Side-chain replacements in a minibinder against a DUF4440 protein

The target was a DUF4440 domain-containing protein from Pseudomonadaceae.

Target sequence: MDTQKLVNEVLAAEEARRRALIDDNAAKVAEVFAQDLVYVHTSGLIHDRDQYLAYARDVVRYLNVEREGLAVRVYGDTAVMTGYQVNTLQKRGEDAVVRGEGFVTQVWVKGAKGWQISSFHGSRLQG

Starting binder: GLSREEVKELLEKVKKELLSRGYKEEPDPEGLYVFVNKKLRKRVVIELLVSALVLYLQDENGYSRIEFN

Predicted structure:
Amino acid sequence: MDTQKLVNEVLAAEEARRRALIDDNAAKVAEVFAQDLVYVHTSGLIHDRDQYLAYARDVVRYLNVEREGLAVRVYGDTAVMTGYQVNTLQKRGEDAVVRGEGFVTQVWVKGAKGWQISSFHGSRLQG
Amino acid sequence: GLSREEVKELLEKVKKELLSRGYKEEPDPEGLYVFVNKKLRKRVVIELLVSALVLYLQDENGYSRIEFN
Repeated sequence: MDTQKLVNEVLAAEEARRRALIDDNAAKVAEVFAQDLVYVHTSGLIHDRDQYLAYARDVVRYLNVEREGLAVRVYGDTAVMTGYQVNTLQKRGEDAVVRGEGFVTQVWVKGAKGWQISSFHGSRLQG
Repeated sequence: GLSREEVKELLEKVKKELLSRGYKEEPDPEGLYVFVNKKLRKRVVIELLVSALVLYLQDENGYSRIEFN
């Protein structure tokens, strides 16, 4: 198993995350995140796994998730992904849509269920 | 739990109280209600769930979560 194959696996897992969110597929979204998830929003709000899943289910609808400049570094069964992200979100139960640009660091851990995100940390880009 | 109307009414009451205490609302690209008091170095984030309103408080003592349901 070479490093490039692992990088490609992590990139595929990130694409699965994008698709699960855009499809509003709660079960698929839950598969992406590790039990010990720490999700830091660009506002500084911190969610654990159950809190983030409730946010994705109840608070916003992901209309689009755009990624650019993804880089993956592999350290055994851990991988660090960095890159830009643009989310287009609709507030659930409202017409309001928000769009935000950030730079994100994601820590992926490979376990029995494949690659899962254990840490997600977004920083807002000044517009 | 709270009805959707009750959650929205509570949101407006909490917003008014935060504004009266010197907080200012900041836009949030992740769909949350963010209020910051830069002088006091405090932040409140409000999350609207289907049947509850959640406040996340950050101040000198740390980070806490309060749910109204």

All structures, and the binding outcomes drawn from them, were computed rather than measured.

Mutant 1. E47V replaced a glutamate in the binder's second strand that lay against target Val59. The variant's predicted grip on the target loosened. Val47 could not be placed reliably, so its contacts offered no explanation, and the starting design stood.

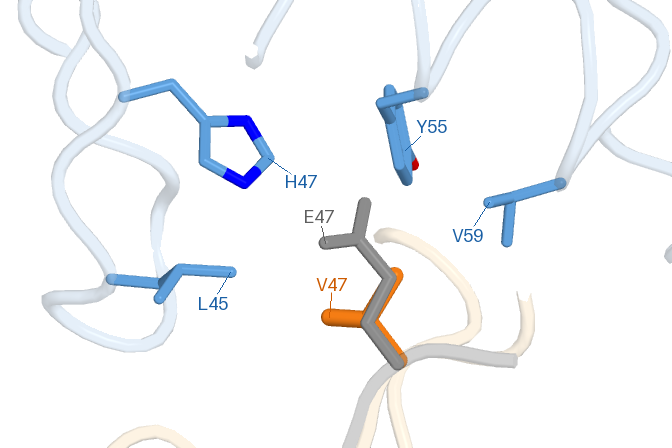
E47V near target Leu45, His47, Tyr55 and Val59, with the old side chain gray, the new one orange and target residues blue. The close-ups each come from a single predicted structure, whose polar contacts are dashed; the discussion ignores those that don't recur across predictions.

Mutant 2. Y63Q replaced a fourth-strand tyrosine that touched target Leu45 and Ile46 and hydrogen-bonded to the Ile46 backbone. This replacement greatly strengthened predicted binding and was carried forward. Gln63 kept both interactions with Ile46, while binder Gln58 gained a hydrogen bond to the target Gly44 backbone, and the backbone of binder Val50 gained one to target Asp58. The slimmer side chain may have let these other groups settle into bonding positions.

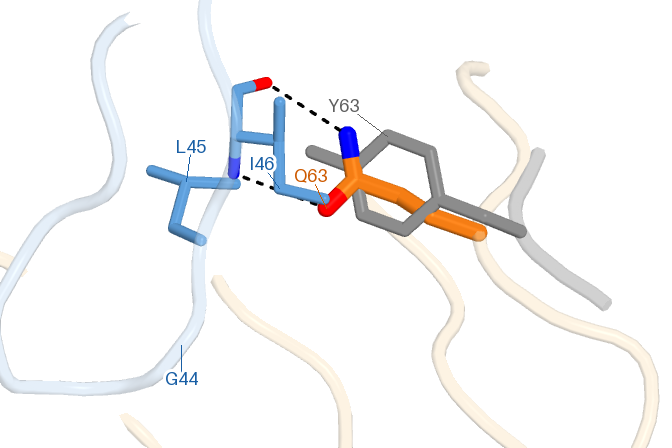
Y63Q beside target Gly44, Leu45 and Ile46.

Mutant 3. E30P altered a binder loop where Glu30 hydrogen-bonded to target His41 and Thr42 and, through its own backbone, to target Tyr55. The modeled complex suggested far looser binding than in the best design so far. No dependable placement emerged for Pro30, but proline has neither a carboxylate nor a backbone NH and probably could not sustain that network.

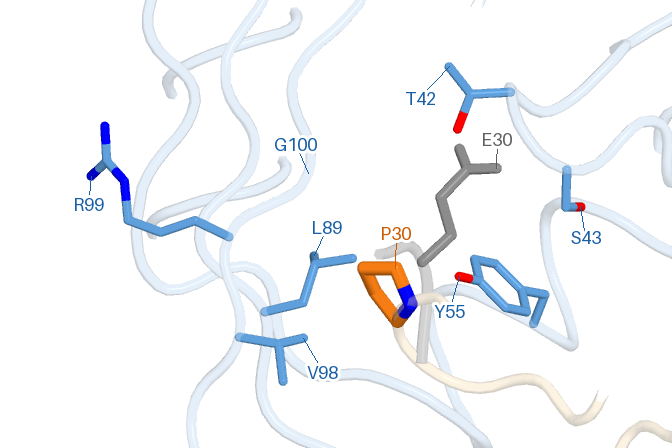
E30P among target Thr42, Ser43, Tyr55 and Leu89.

Mutant 4. Q58Y replaced the third-strand glutamine that bonded to the backbone of target Gly44. With tyrosine introduced, the prediction was much looser binding. Tyr58 rested against target Gly44 and Leu45 without that hydrogen bond, and binder Val50 lost its bond to target Asp58. Ring packing was apparently a poor substitute for an amide paired with exposed backbone.

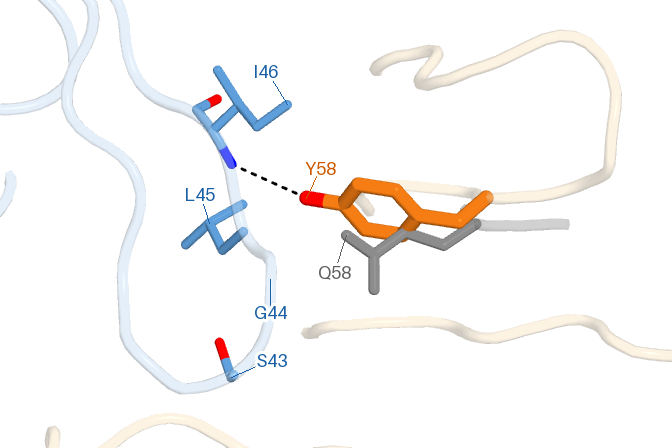
Q58Y beside target Ser43, Gly44, Leu45 and Ile46.

Mutant 5. E30Y put an aromatic ring in place of the loop glutamate that linked target His41, Thr42 and Tyr55. When it was introduced, the computed complex was far weaker. Tyr30 bonded to Thr42 and reached target Leu89, but the bonds to His41, Tyr55 and the Thr42 backbone disappeared. A single hydroxyl probably could not serve as many partners as a carboxylate.

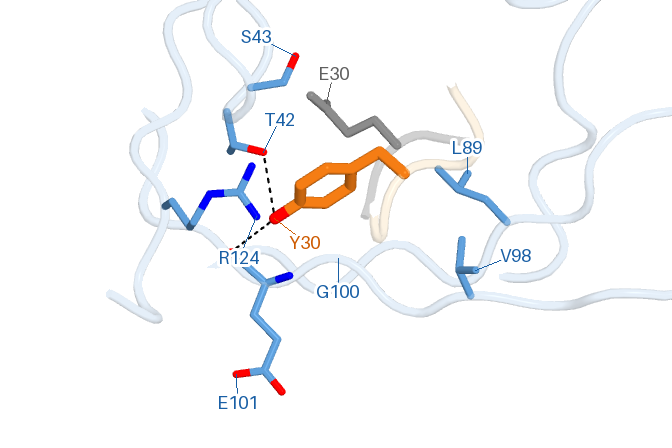
E30Y among target Thr42, Leu89, Gly100 and Arg124.

Mutant 6. Q63I removed the binder amide that hydrogen-bonded to the backbone of target Ile46. The variant's predicted grip loosened sharply. Ile63 still touched Ile46, but its hydrocarbon side chain could form no hydrogen bond, and binder Tyr56 no longer packed against target His47. Taken with the original tyrosine, this suggested that position 63 needed both a polar tip and modest bulk.

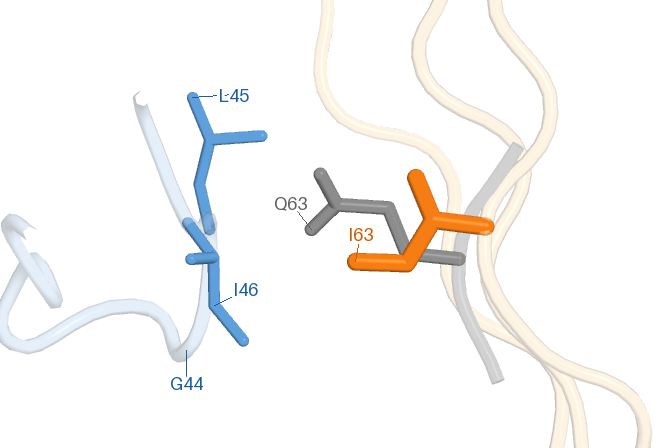
Q63I beside target Gly44, Leu45 and Ile46.

Mutant 7. E30F exchanged the loop glutamate, partner of target His41, Thr42 and Tyr55, for a nonpolar ring. This replacement weakened predicted binding. Phe30 lay against target Thr42, Leu89 and Gly100 but made no hydrogen bonds to the target. The added nonpolar contact seemingly did not repay the loss of the polar network.

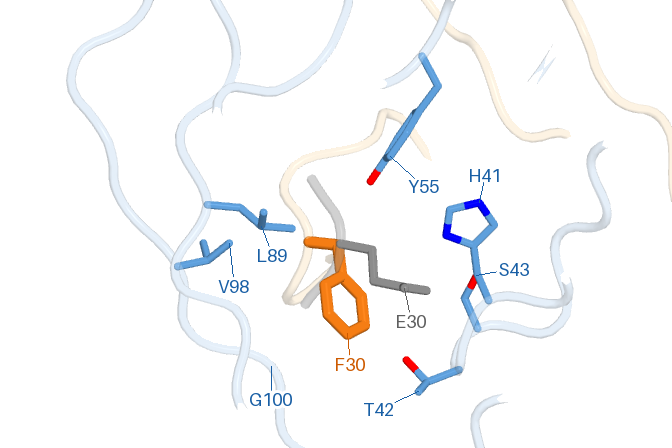
E30F among target His41, Thr42, Tyr55, Leu89 and Gly100.

Mutant 8. V45I enlarged a second-strand valine of the binder that touched target Leu45. The modeled complex suggested tighter binding, and this mutant, carrying Y63Q as well, became the best design so far. Binder Ile45 kept the contact, binder Leu32 joined it on Leu45, and the backbone of binder Pro27 bonded to target Arg124. The extra carbon probably filled space around the leucine while preserving the beta-branching that suits a strand.

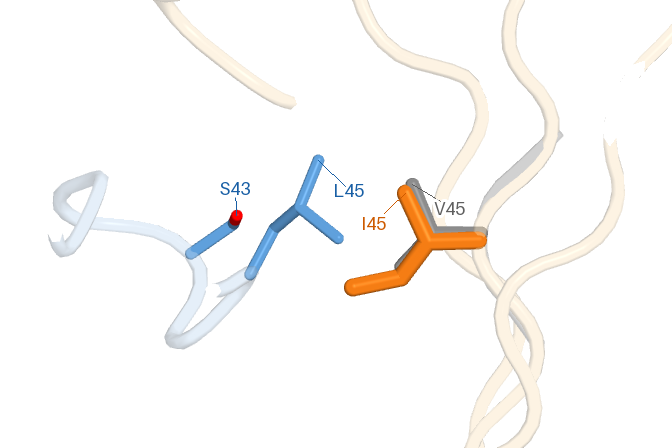
V45I beside target Ser43 and Leu45.

Mutant 9. D28L replaced a loop aspartate that only grazed target Ser43, Val98 and Arg124. With leucine introduced, looser binding was predicted. Leu28 settled against Val98 and binder Glu30 gained bonds to Ser43, but binder Pro27 and Pro29 lost their hold on Arg124, and Pro29 also left target Gly100. The new contact may have drawn the loop out of a more favorable position.

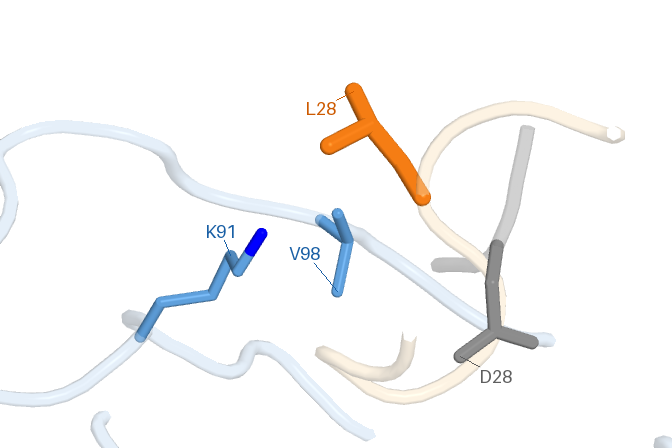
D28L near target Lys91 and Val98, with the old binder superimposed on the new pose.

Mutant 10. E30L substituted a hydrocarbon of similar size for the glutamate bonded to target His41, Thr42 and Tyr55. The resulting complex was computed to be much weaker. Leu30 touched target His41 and Ser43 but retained none of those bonds. A new backbone bond from binder Gly31 to target Lys91 evidently did not compensate, suggesting that filling the space at position 30 was not enough.

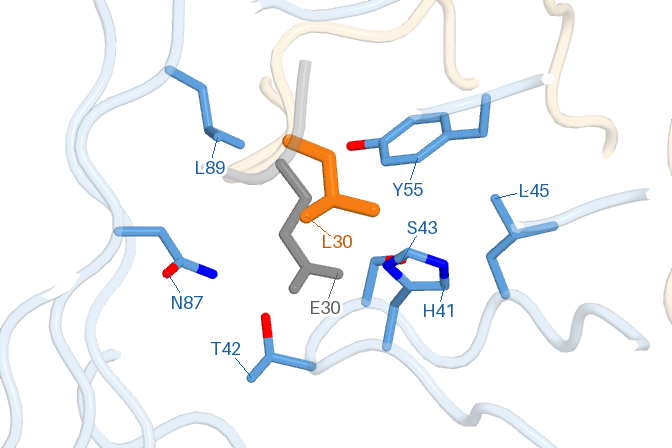
E30L among target His41, Thr42, Ser43 and Tyr55.

Mutant 11. P29T and E30L together changed the loop proline lying against target Gly100 and Arg124 and the glutamate bonded to target His41, Thr42 and Tyr55. The double mutant's predicted grip loosened greatly. Thr29 found no stable partner, while Leu30 kept the backbone bond to Tyr55 and touched target Leu89. Because E30L alone had already been very costly, the effect of P29T remained unclear.

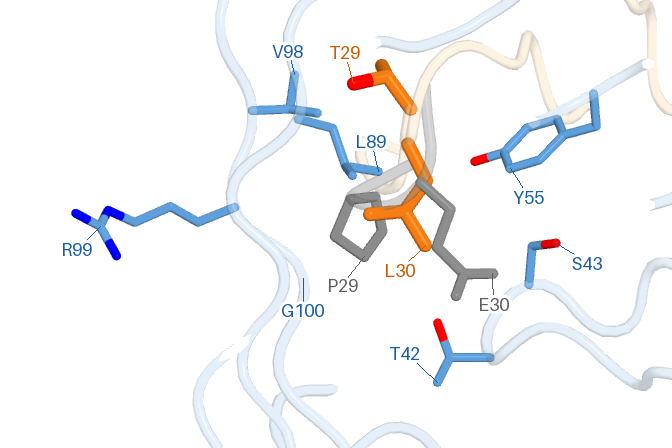
P29T and E30L near target Thr42, Tyr55, Leu89 and Gly100.

Mutant 12. R4V shortened an arginine in the binder's first helix that hydrogen-bonded to the backbone of target Arg92. This replacement weakened predicted binding. Val4 made no lasting contact with the target, presumably because it lacked both the reach and the hydrogen-bond donors of arginine.

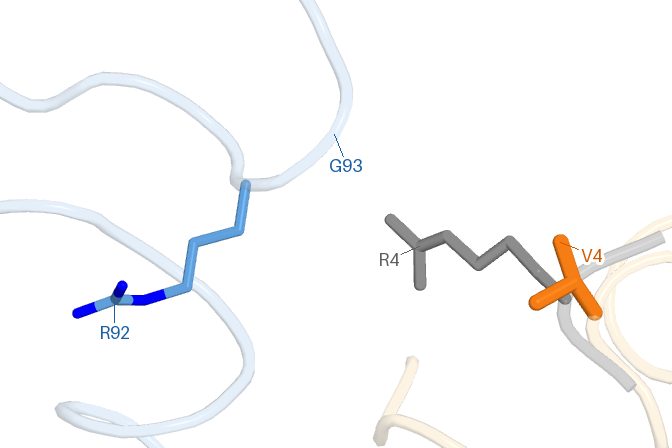
R4V near target Arg92 and Gly93.

Mutant 13. R43K and L48K both altered the binder's second strand, where Arg43 bonded to the target Ser43 backbone and Leu48 only brushed target Asp58, Val59 and Glu94. The modeled complex suggested tighter binding than in the best design so far, and both replacements were kept. Lys43 preserved the backbone bond and Lys48 formed a salt bridge with Glu94, although binder Arg4 and Pro27 lost their hydrogen bonds to the target. The new charge pair was a plausible source of the gain, but neither replacement was tested alone.

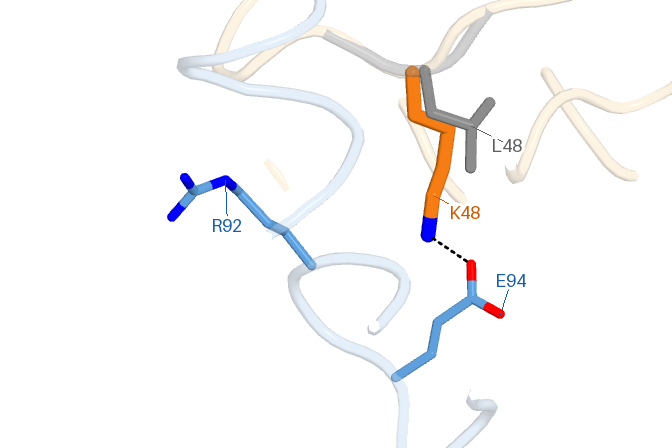
L48K near target Arg92 and Glu94.

Mutant 14. P29Q and E47S replaced the proline resting on target Arg124 and the glutamate that now bonded to target His47 as well as touching target Val59. With both introduced, far looser binding was predicted. Gln29 hydrogen-bonded to Arg124, but Ser47 scarcely reached Val59 and made no bond to His47, and binder Glu30 lost its bond to target His41. Serine may have been too short, or the loop too flexible without proline; the two effects could not be separated.

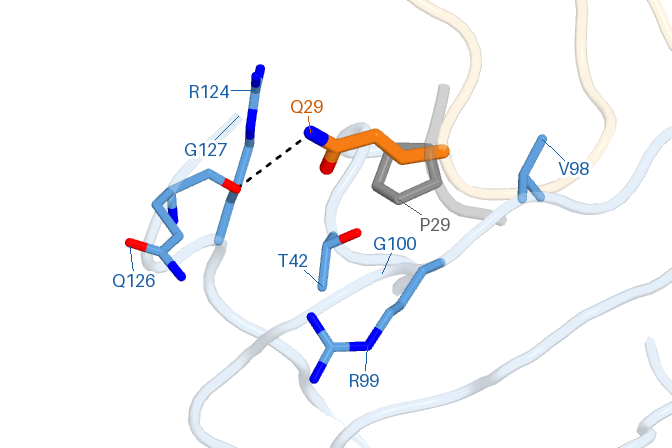
P29Q among target Thr42, Val98, Gly100 and Arg124.

Mutant 15. L49Y enlarged a loop leucine that lay against target Asp58. When it was introduced, the predicted complex was about as tight as before, and Leu49 was retained. Tyr49 spread across target Ala54, Asp58 and Val59, but neighboring binder Val50 lost both its packing and its backbone bond with Asp58. The gains and losses appeared to cancel.

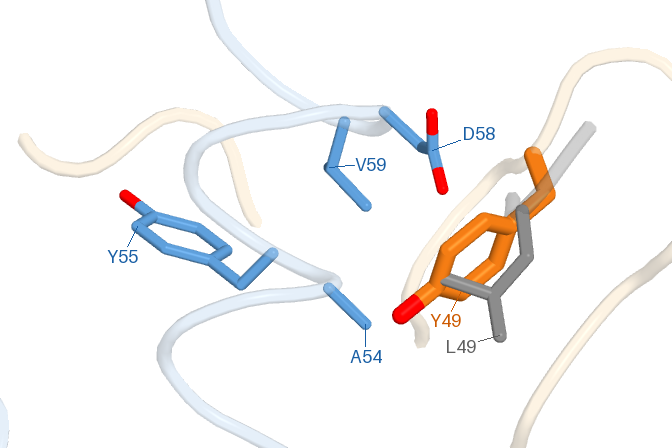
L49Y beside target Ala54, Tyr55, Asp58 and Val59.

Mutant 16. P29L and I45M changed the binder residues resting on target Arg124 and Leu45, respectively. This variant's predicted grip loosened. Both contacts persisted and Met45 also reached target Ser43, but binder Glu30 traded its bond to target His41 for bonds to Ser43, and binder Val50 lost its bond to target Asp58. Either of the more flexible side chains could have disturbed these polar contacts.

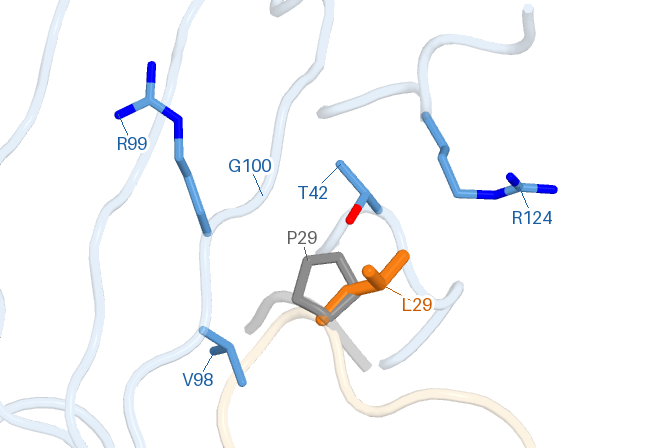
P29L among target Thr42, Val98, Gly100 and Arg124.

The best design overall was mutant 13, which carried R43K, V45I, L48K and Y63Q. Its interface was modeled with confidence, and its predicted binding was far stronger than that of the starting design.

Final binder: GLSREEVKELLEKVKKELLSRGYKEEPDPEGLYVFVNKKLRKKVIIEKLVSALVLYLQDENGQSRIEFN

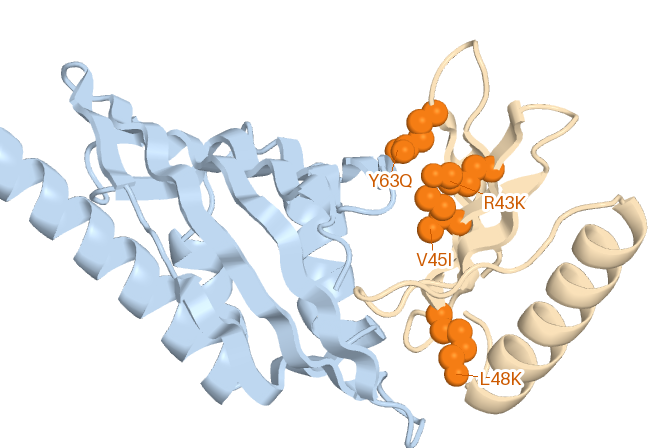
The whole final complex, with the target pale blue, the binder pale orange and side chains that differ from the start as orange spheres.

Against this target, the predictions favored a binder that hydrogen-bonded along the stretch from His41 to His47, largely to its backbone. Binder Glu30 engaged target His41 and Thr42, while binder Lys43, Gln58 and Gln63 met the backbones of target Ser43, Gly44 and Ile46, respectively. Binder Glu47 and Tyr56 both bonded to target His47. Amid these polar contacts, target Leu45 was covered by binder Leu32, Ile45 and Tyr56, with isoleucine preferred to valine at position 45. At the edges, the favored design set binder Pro29 against target Arg124, binder Val50 against target Asp58, and the positive charge of binder Lys48 opposite target Glu94.

The predictions disfavored proline, leucine or aromatic rings at binder position 30, tyrosine at 58 or 63, isoleucine at 63, valine at 4 or 47, and leucine at 28. Replacements of Pro29 also fared poorly, though they were tried only alongside other changes. In general, added packing was favored where it left the surrounding hydrogen bonds intact, and brought no gain where it displaced them.